Biochemist: The target is a bacterial catechol 2,3-dioxygenase: MITLHHTHLMATDIDATIAFWRNGFDAEVVYDTEFAGARNVFLRIGTGRIHLYDQPPKTMGQGTVHHIGIQTDELDALVRHLRQLGVSVTDIRRHPTADYAMAEGPDHLLIELFHPHTVPPELRDYFS

The starting nanobody, numbered sequentially along its chain, is: QVQLVESGGGLVQPGGSLRLSCAASGIDFSISTVGWYRQAPGKQRELVARSFGPISIRYADSVKGRFTISRDNDKSTVYLQMNSLKPEDTAVYYCNIALYSGKEGLVIDSWGQGTQVTVSS

Predicted structure:
Amino acid sequence: MITLHHTHLMATDIDATIAFWRNGFDAEVVYDTEFAGARNVFLRIGTGRIHLYDQPPKTMGQGTVHHIGIQTDELDALVRHLRQLGVSVTDIRRHPTADYAMAEGPDHLLIELFHPHTVPPELRDYFS
Amino acid sequence: QVQLVESGGGLVQPGGSLRLSCAASGIDFSISTVGWYRQAPGKQRELVARSFGPISIRYADSVKGRFTISRDNDKSTVYLQMNSLKPEDTAVYYCNIALYSGKEGLVIDSWGQGTQVTVSS
């Protein structure tokens, strides 16, 4: 069996990055230890997984990984909440099948916030 | 400076109820993530219930249906109503408050001193 398990992010300030995910996205810290001389933290967000390593990234912002996607059924509330926390978030773009906005996380990580609301029957399990 | 004052712990018989309170000062409570954790002797601290900003609430599976977290933003206070208590709920209960501010670079992750809950016949 092969599965995509997690995305691993480098963090310039791992405490700020942990707080960003906890307070912005209801992340749970599952594991917090040392690995290879620096702090290594596992987060869970719903069924998804983000790992953090306490080393600055070599480059910041977009590259081969353009963004990561966060699915929510509470998009308007999440955008308001993130803005109240001082996170930069674009206006919500509304489309016939889904709505989305883009947020900027620590170390200039680009995050897509999306809500698929009119999903064809054949895609229901994919967006569940 | 953030201050958290917990109250409401004590000794109760199995099947009984307690209500924990945690009053916060020095923080923008309404947008903070607030929660209750517990730690039994020799065990790691575990999540009991968490209020994620103004959006949603999460419970540990072991307490679903028995415990209710609530918040009063006007009083900057988070509560934990604990019903149908069991001996395995015996622990020190801690409140936690977390806030990230992207504008000010402010990071808060503060814990109360803890309040003992003992469930025993």

Structural biologist: The structures and effects on binding are all computed, and none has been tested experimentally.

Biochemist: What does A98G do in the nanobody's CDR3?

Structural biologist: A98 only grazes the target's R22 and N23, and glycine is predicted to strengthen binding, so this becomes the parent sequence. G98 still brushes N23. The binder's R50 and R58 gain hydrogen bonds to the target backbone, while I31 and Y100 lose theirs to N23. Removing the methyl group may let the nanobody settle differently in a tight spot.

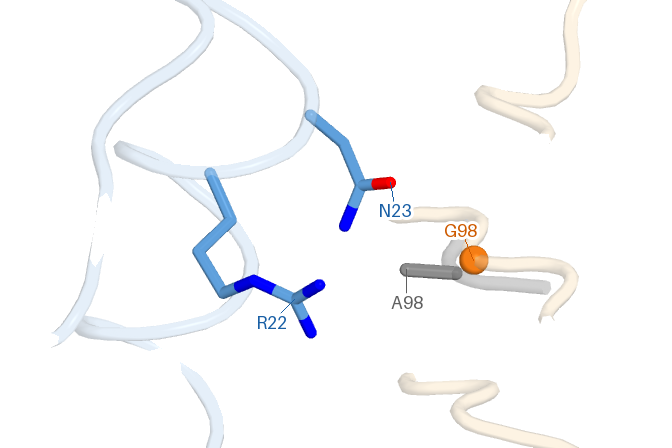
A98G beside target R22 and N23, with the old side chain gray, the new one orange and target residues blue. The close-ups each come from a single predicted structure, whose polar contacts are dashed; the description keeps to bonds found in a majority of the models.

Biochemist: And I55L, in CDR2?

Structural biologist: I55 rests against the target's E74, A77, L78 and H81. Leucine is expected to hurt, so isoleucine stays. L55 keeps A77 and H81 but loses E74 and L78, suggesting that its branching fits less well with the loop as it stands.

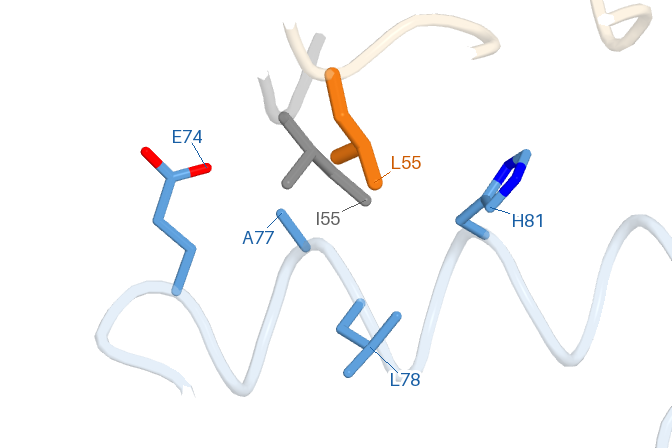
I55L with target E74, A77, L78 and H81.

Biochemist: What about R50K+F52K+D109E?

Structural biologist: In CDR2, R50 forms a salt bridge with target D26 and a hydrogen bond to A27's backbone, while F52 covers N23 through D26 and H81. In CDR3, D109 pairs with target R22. The design is predicted to bind far worse and is dropped. No reliable binding arrangement emerges. Charging a packing position could be costly, but no single substitution can be blamed.

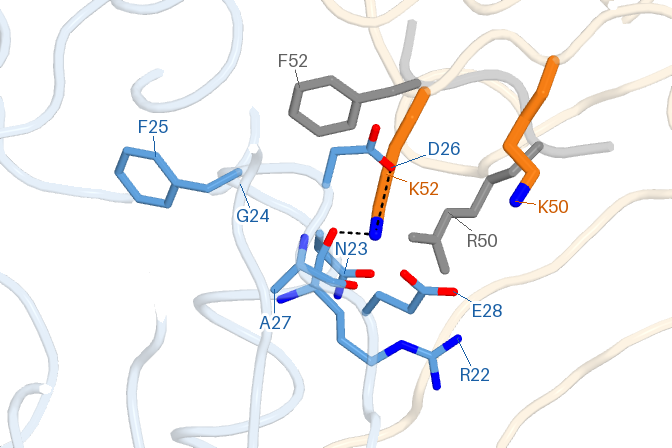
F52K and R50K with target R22 through E28.

Biochemist: How does G102E fare in CDR3?

Structural biologist: G102 makes a backbone-to-backbone hydrogen bond with target L85. Glutamate is computed to be unfavorable, and glycine remains. The bond survives and E102 adds contact with target G86, so the contacts don't explain the result. An unpaired negative charge is one possibility.

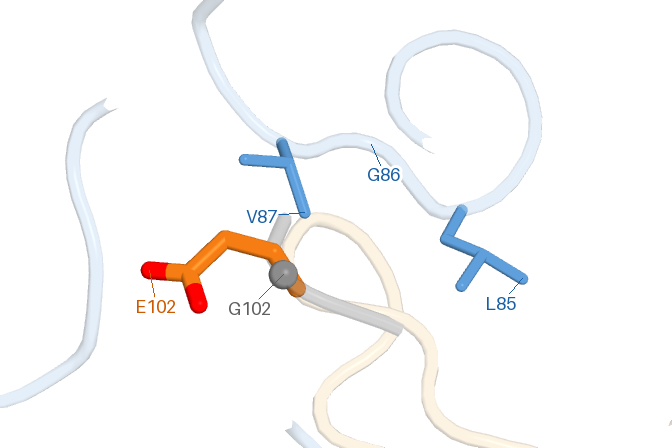
G102E with target L85, G86 and V87.

Biochemist: What happens in CDR1 with I31P?

Structural biologist: I31 lies against target Q84 and L85. Proline is predicted to weaken binding and isn't kept. It reaches Q84 but not L85, so the likely cost is lost hydrophobic contact.

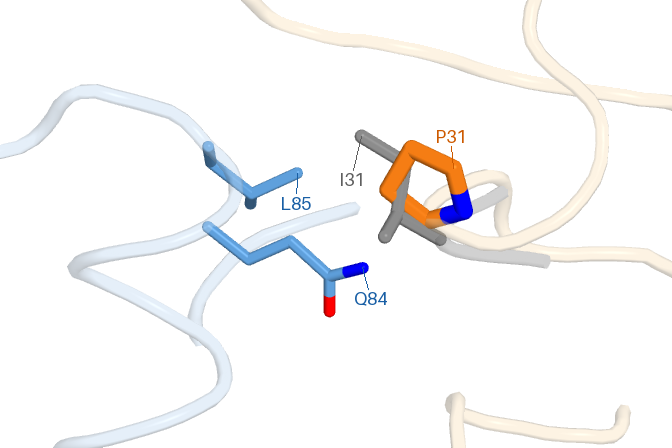
I31P with target Q84 and L85.

Biochemist: And L99P, in CDR3?

Structural biologist: L99 hydrogen-bonds to target N23 through its backbone. This substitution is expected to hurt greatly, so leucine stays. The variant has no dependable modeled position on the target. Proline lacks an amide hydrogen and restricts the backbone, either of which could disrupt that bond.

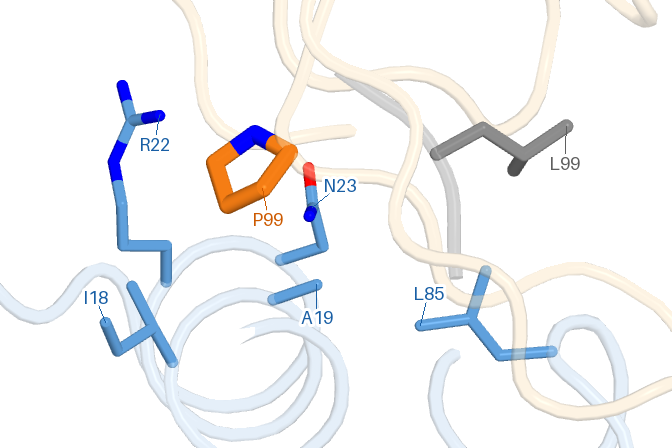
L99P, laid onto the earlier design's pose, with target I18, A19, R22, N23 and L85.

Biochemist: What does F52L do?

Structural biologist: F52 spans target N23, G24, F25, D26 and H81. With leucine the nanobody is predicted to bind better, and the substitution joins the parent sequence. L52 gives up H81 but keeps the rest, while the binder's R50 now leans on R22 and loses its bond to A27. A smaller hydrophobic group may sit more comfortably here.

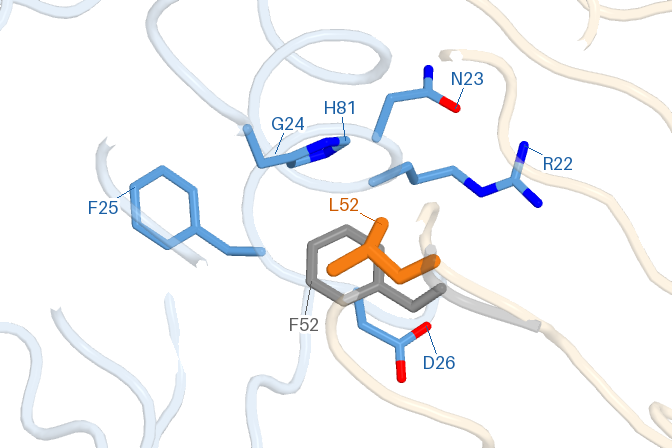
F52L with target R22 through D26 and H81.

Biochemist: And L52S at the same position?

Structural biologist: L52 covers the target from N23 to D26. Serine is computed to be unfavorable, so leucine is retained. S52 hydrogen-bonds to D26 but leaves N23, G24 and F25, and the binder's R50 loses its packing and hydrogen bond with R22. Polar bonds gained here and elsewhere apparently cannot replace the nonpolar coverage.

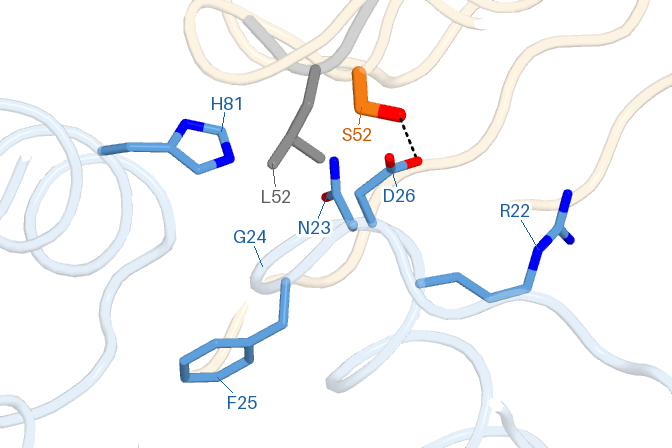
L52S with target R22 through D26 and H81.

Biochemist: What comes of R50I+R58L+G102S?

Structural biologist: R50 bridges to target D26 and engages R22, R58 in CDR2 bridges to D26 and E28, and G102 bonds to L85's backbone. The combination is predicted to weaken binding sharply and is discarded. No trustworthy complex results. Stripping both arginines from the acidic patch is a plausible cause, though the substitutions aren't assessed separately.

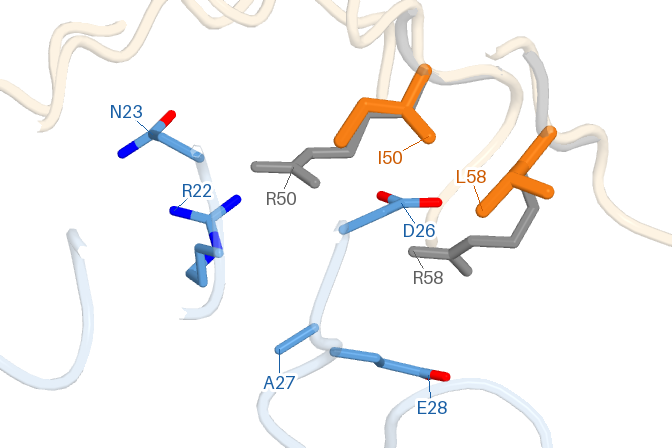
R50I and R58L, laid onto the earlier design's pose, with target R22, N23, D26, A27 and E28.

Biochemist: How about G53P in CDR2?

Structural biologist: G53 has only glancing contact with target H81. Proline is expected to help and enters the parent sequence. Its ring sits against H81, and its backbone gains a hydrogen bond to that residue. It may also hold the loop in a suitable shape.

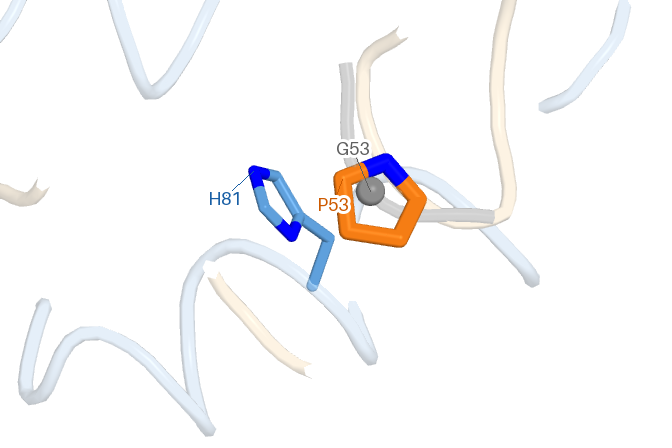
G53P with target H81.

Biochemist: And P53L?

Structural biologist: P53 has that packing and hydrogen bond with target H81. The leucine design is predicted to bind much worse, so proline stays. L53 hardly reaches H81, which suggests that the compact ring and its backbone geometry matter more than hydrophobic bulk.

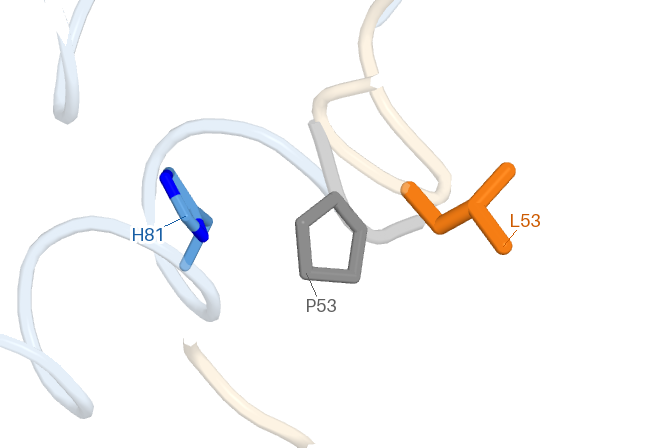
P53L with target H81.

Biochemist: What about S101N+G102N+E104K in CDR3?

Structural biologist: S101 skims target L85, G102 bonds to its backbone, and E104 has no lasting target contact. Binding is predicted to stay about the same, and the parent sequence stands. N102 keeps the L85 bond, touches target G86 and hydrogen-bonds to its backbone. N101 merely brushes Q84 and L85, and K104 stays clear. The added contacts may be worth little, or the substitutions may offset one another.

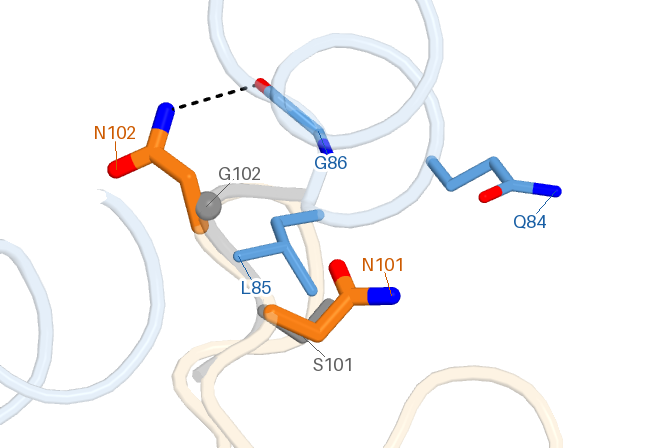
G102N and S101N with target Q84, L85 and G86.

Biochemist: Does K103R change anything?

Structural biologist: K103, in CDR3, lies against target G86. Arginine is computed to be roughly neutral and isn't adopted. It keeps that contact and adds hydrogen bonds to the backbone of target R83 and Q84. These may do little more than replace bonds to water.

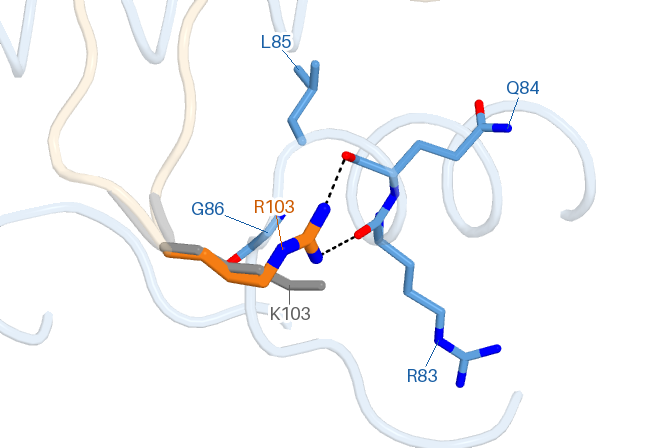
K103R with target R83 through G86.

Biochemist: How does P54S+I55L+G102N fare?

Structural biologist: P54 in CDR2 grazes target A77 and H81, I55 rests on A77, L78 and H81, and G102 has its L85 bond. Together the substitutions are predicted to strengthen binding, and all enter the parent sequence. S54 only skims target A77 and R80, but L55 reaches E74 as well as A77, L78 and H81. The binder's S56 gains hydrogen bonds to E74, and N102 again engages G86. P53 loses its bond to H81, and K103 leaves G86.

Since I55L alone is expected to hurt in an earlier sequence, the surrounding loop probably matters. Serine may free it to seat leucine better, but no substitution can take sole credit.

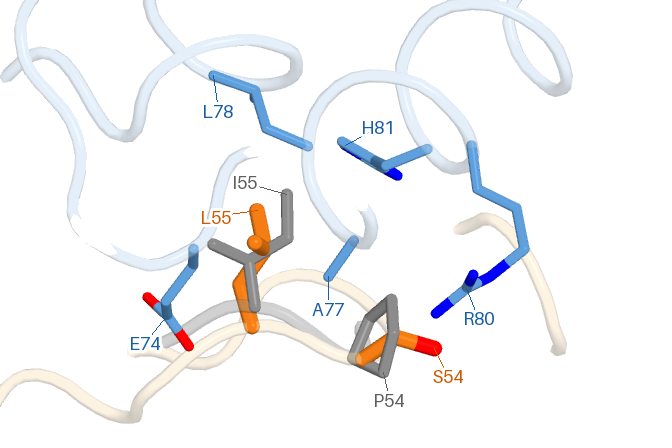
I55L and P54S with target E74, A77, L78, R80 and H81.

Biochemist: And G98W?

Structural biologist: G98 just brushes target N23. Tryptophan is computed to be strongly unfavorable, so glycine stays. The modeled complex no longer settles into a credible arrangement. Given that even alanine trails glycine, there is probably too little room for the large ring.

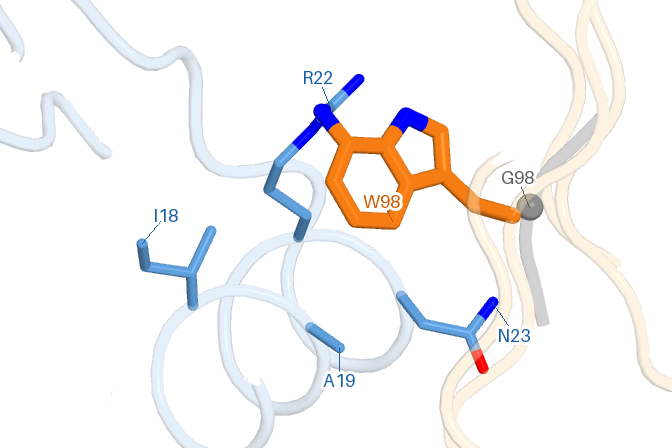
G98W with target I18, A19, R22 and N23.

Biochemist: Which design is best overall?

Structural biologist: The one carrying F52L+G53P+P54S+I55L+A98G+G102N. It is predicted to bind far better than the start, with a confidently modeled interface: QVQLVESGGGLVQPGGSLRLSCAASGIDFSISTVGWYRQAPGKQRELVARSLPSLSIRYADSVKGRFTISRDNDKSTVYLQMNSLKPEDTAVYYCNIGLYSNKEGLVIDSWGQGTQVTVSS

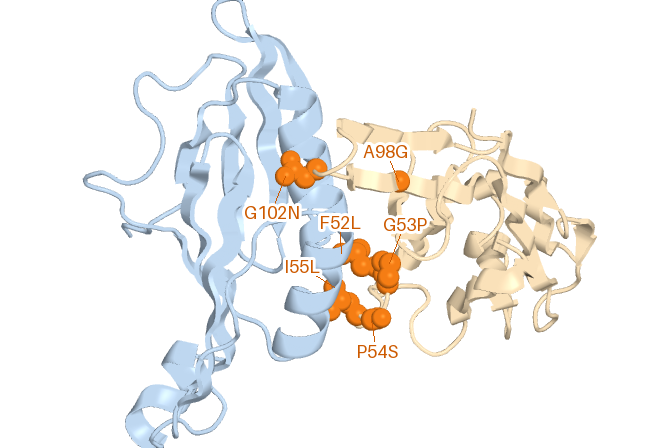
The whole final complex, with the target pale blue, the binder pale orange and side chains that differ from the start as orange spheres.

Biochemist: What does this target want from a binder?

Structural biologist: The predictions favor hydrophobic packing supported by complementary charges. The binder's L52 covers target N23 through D26, P53 meets H81, L55 lies along E74, A77, L78 and H81, and I31 covers Q84 and L85. The binder's Y100 and V107 cover the helix around target A19, though neither is varied here.

On the polar side, the binder's R50 and R58 pair with the acidic D26 and E28 patch, and D109 pairs with target R22. Hydrogen bonds run from the binder's T33, Y37, S56 and N102 to target N23, R22, E74 and the L85–G86 backbone, respectively.

The predictions favor glycine at binder position 98, a medium-sized hydrophobic group at 52 and proline at 53, with leucine at 55 favored only alongside S54 and N102. They argue against bulk at 98, leucine at 53, serine at 52, proline at 31 or 99 and glutamate at 102. Replacing the charged partners also looks risky, although that evidence comes only from combined substitutions.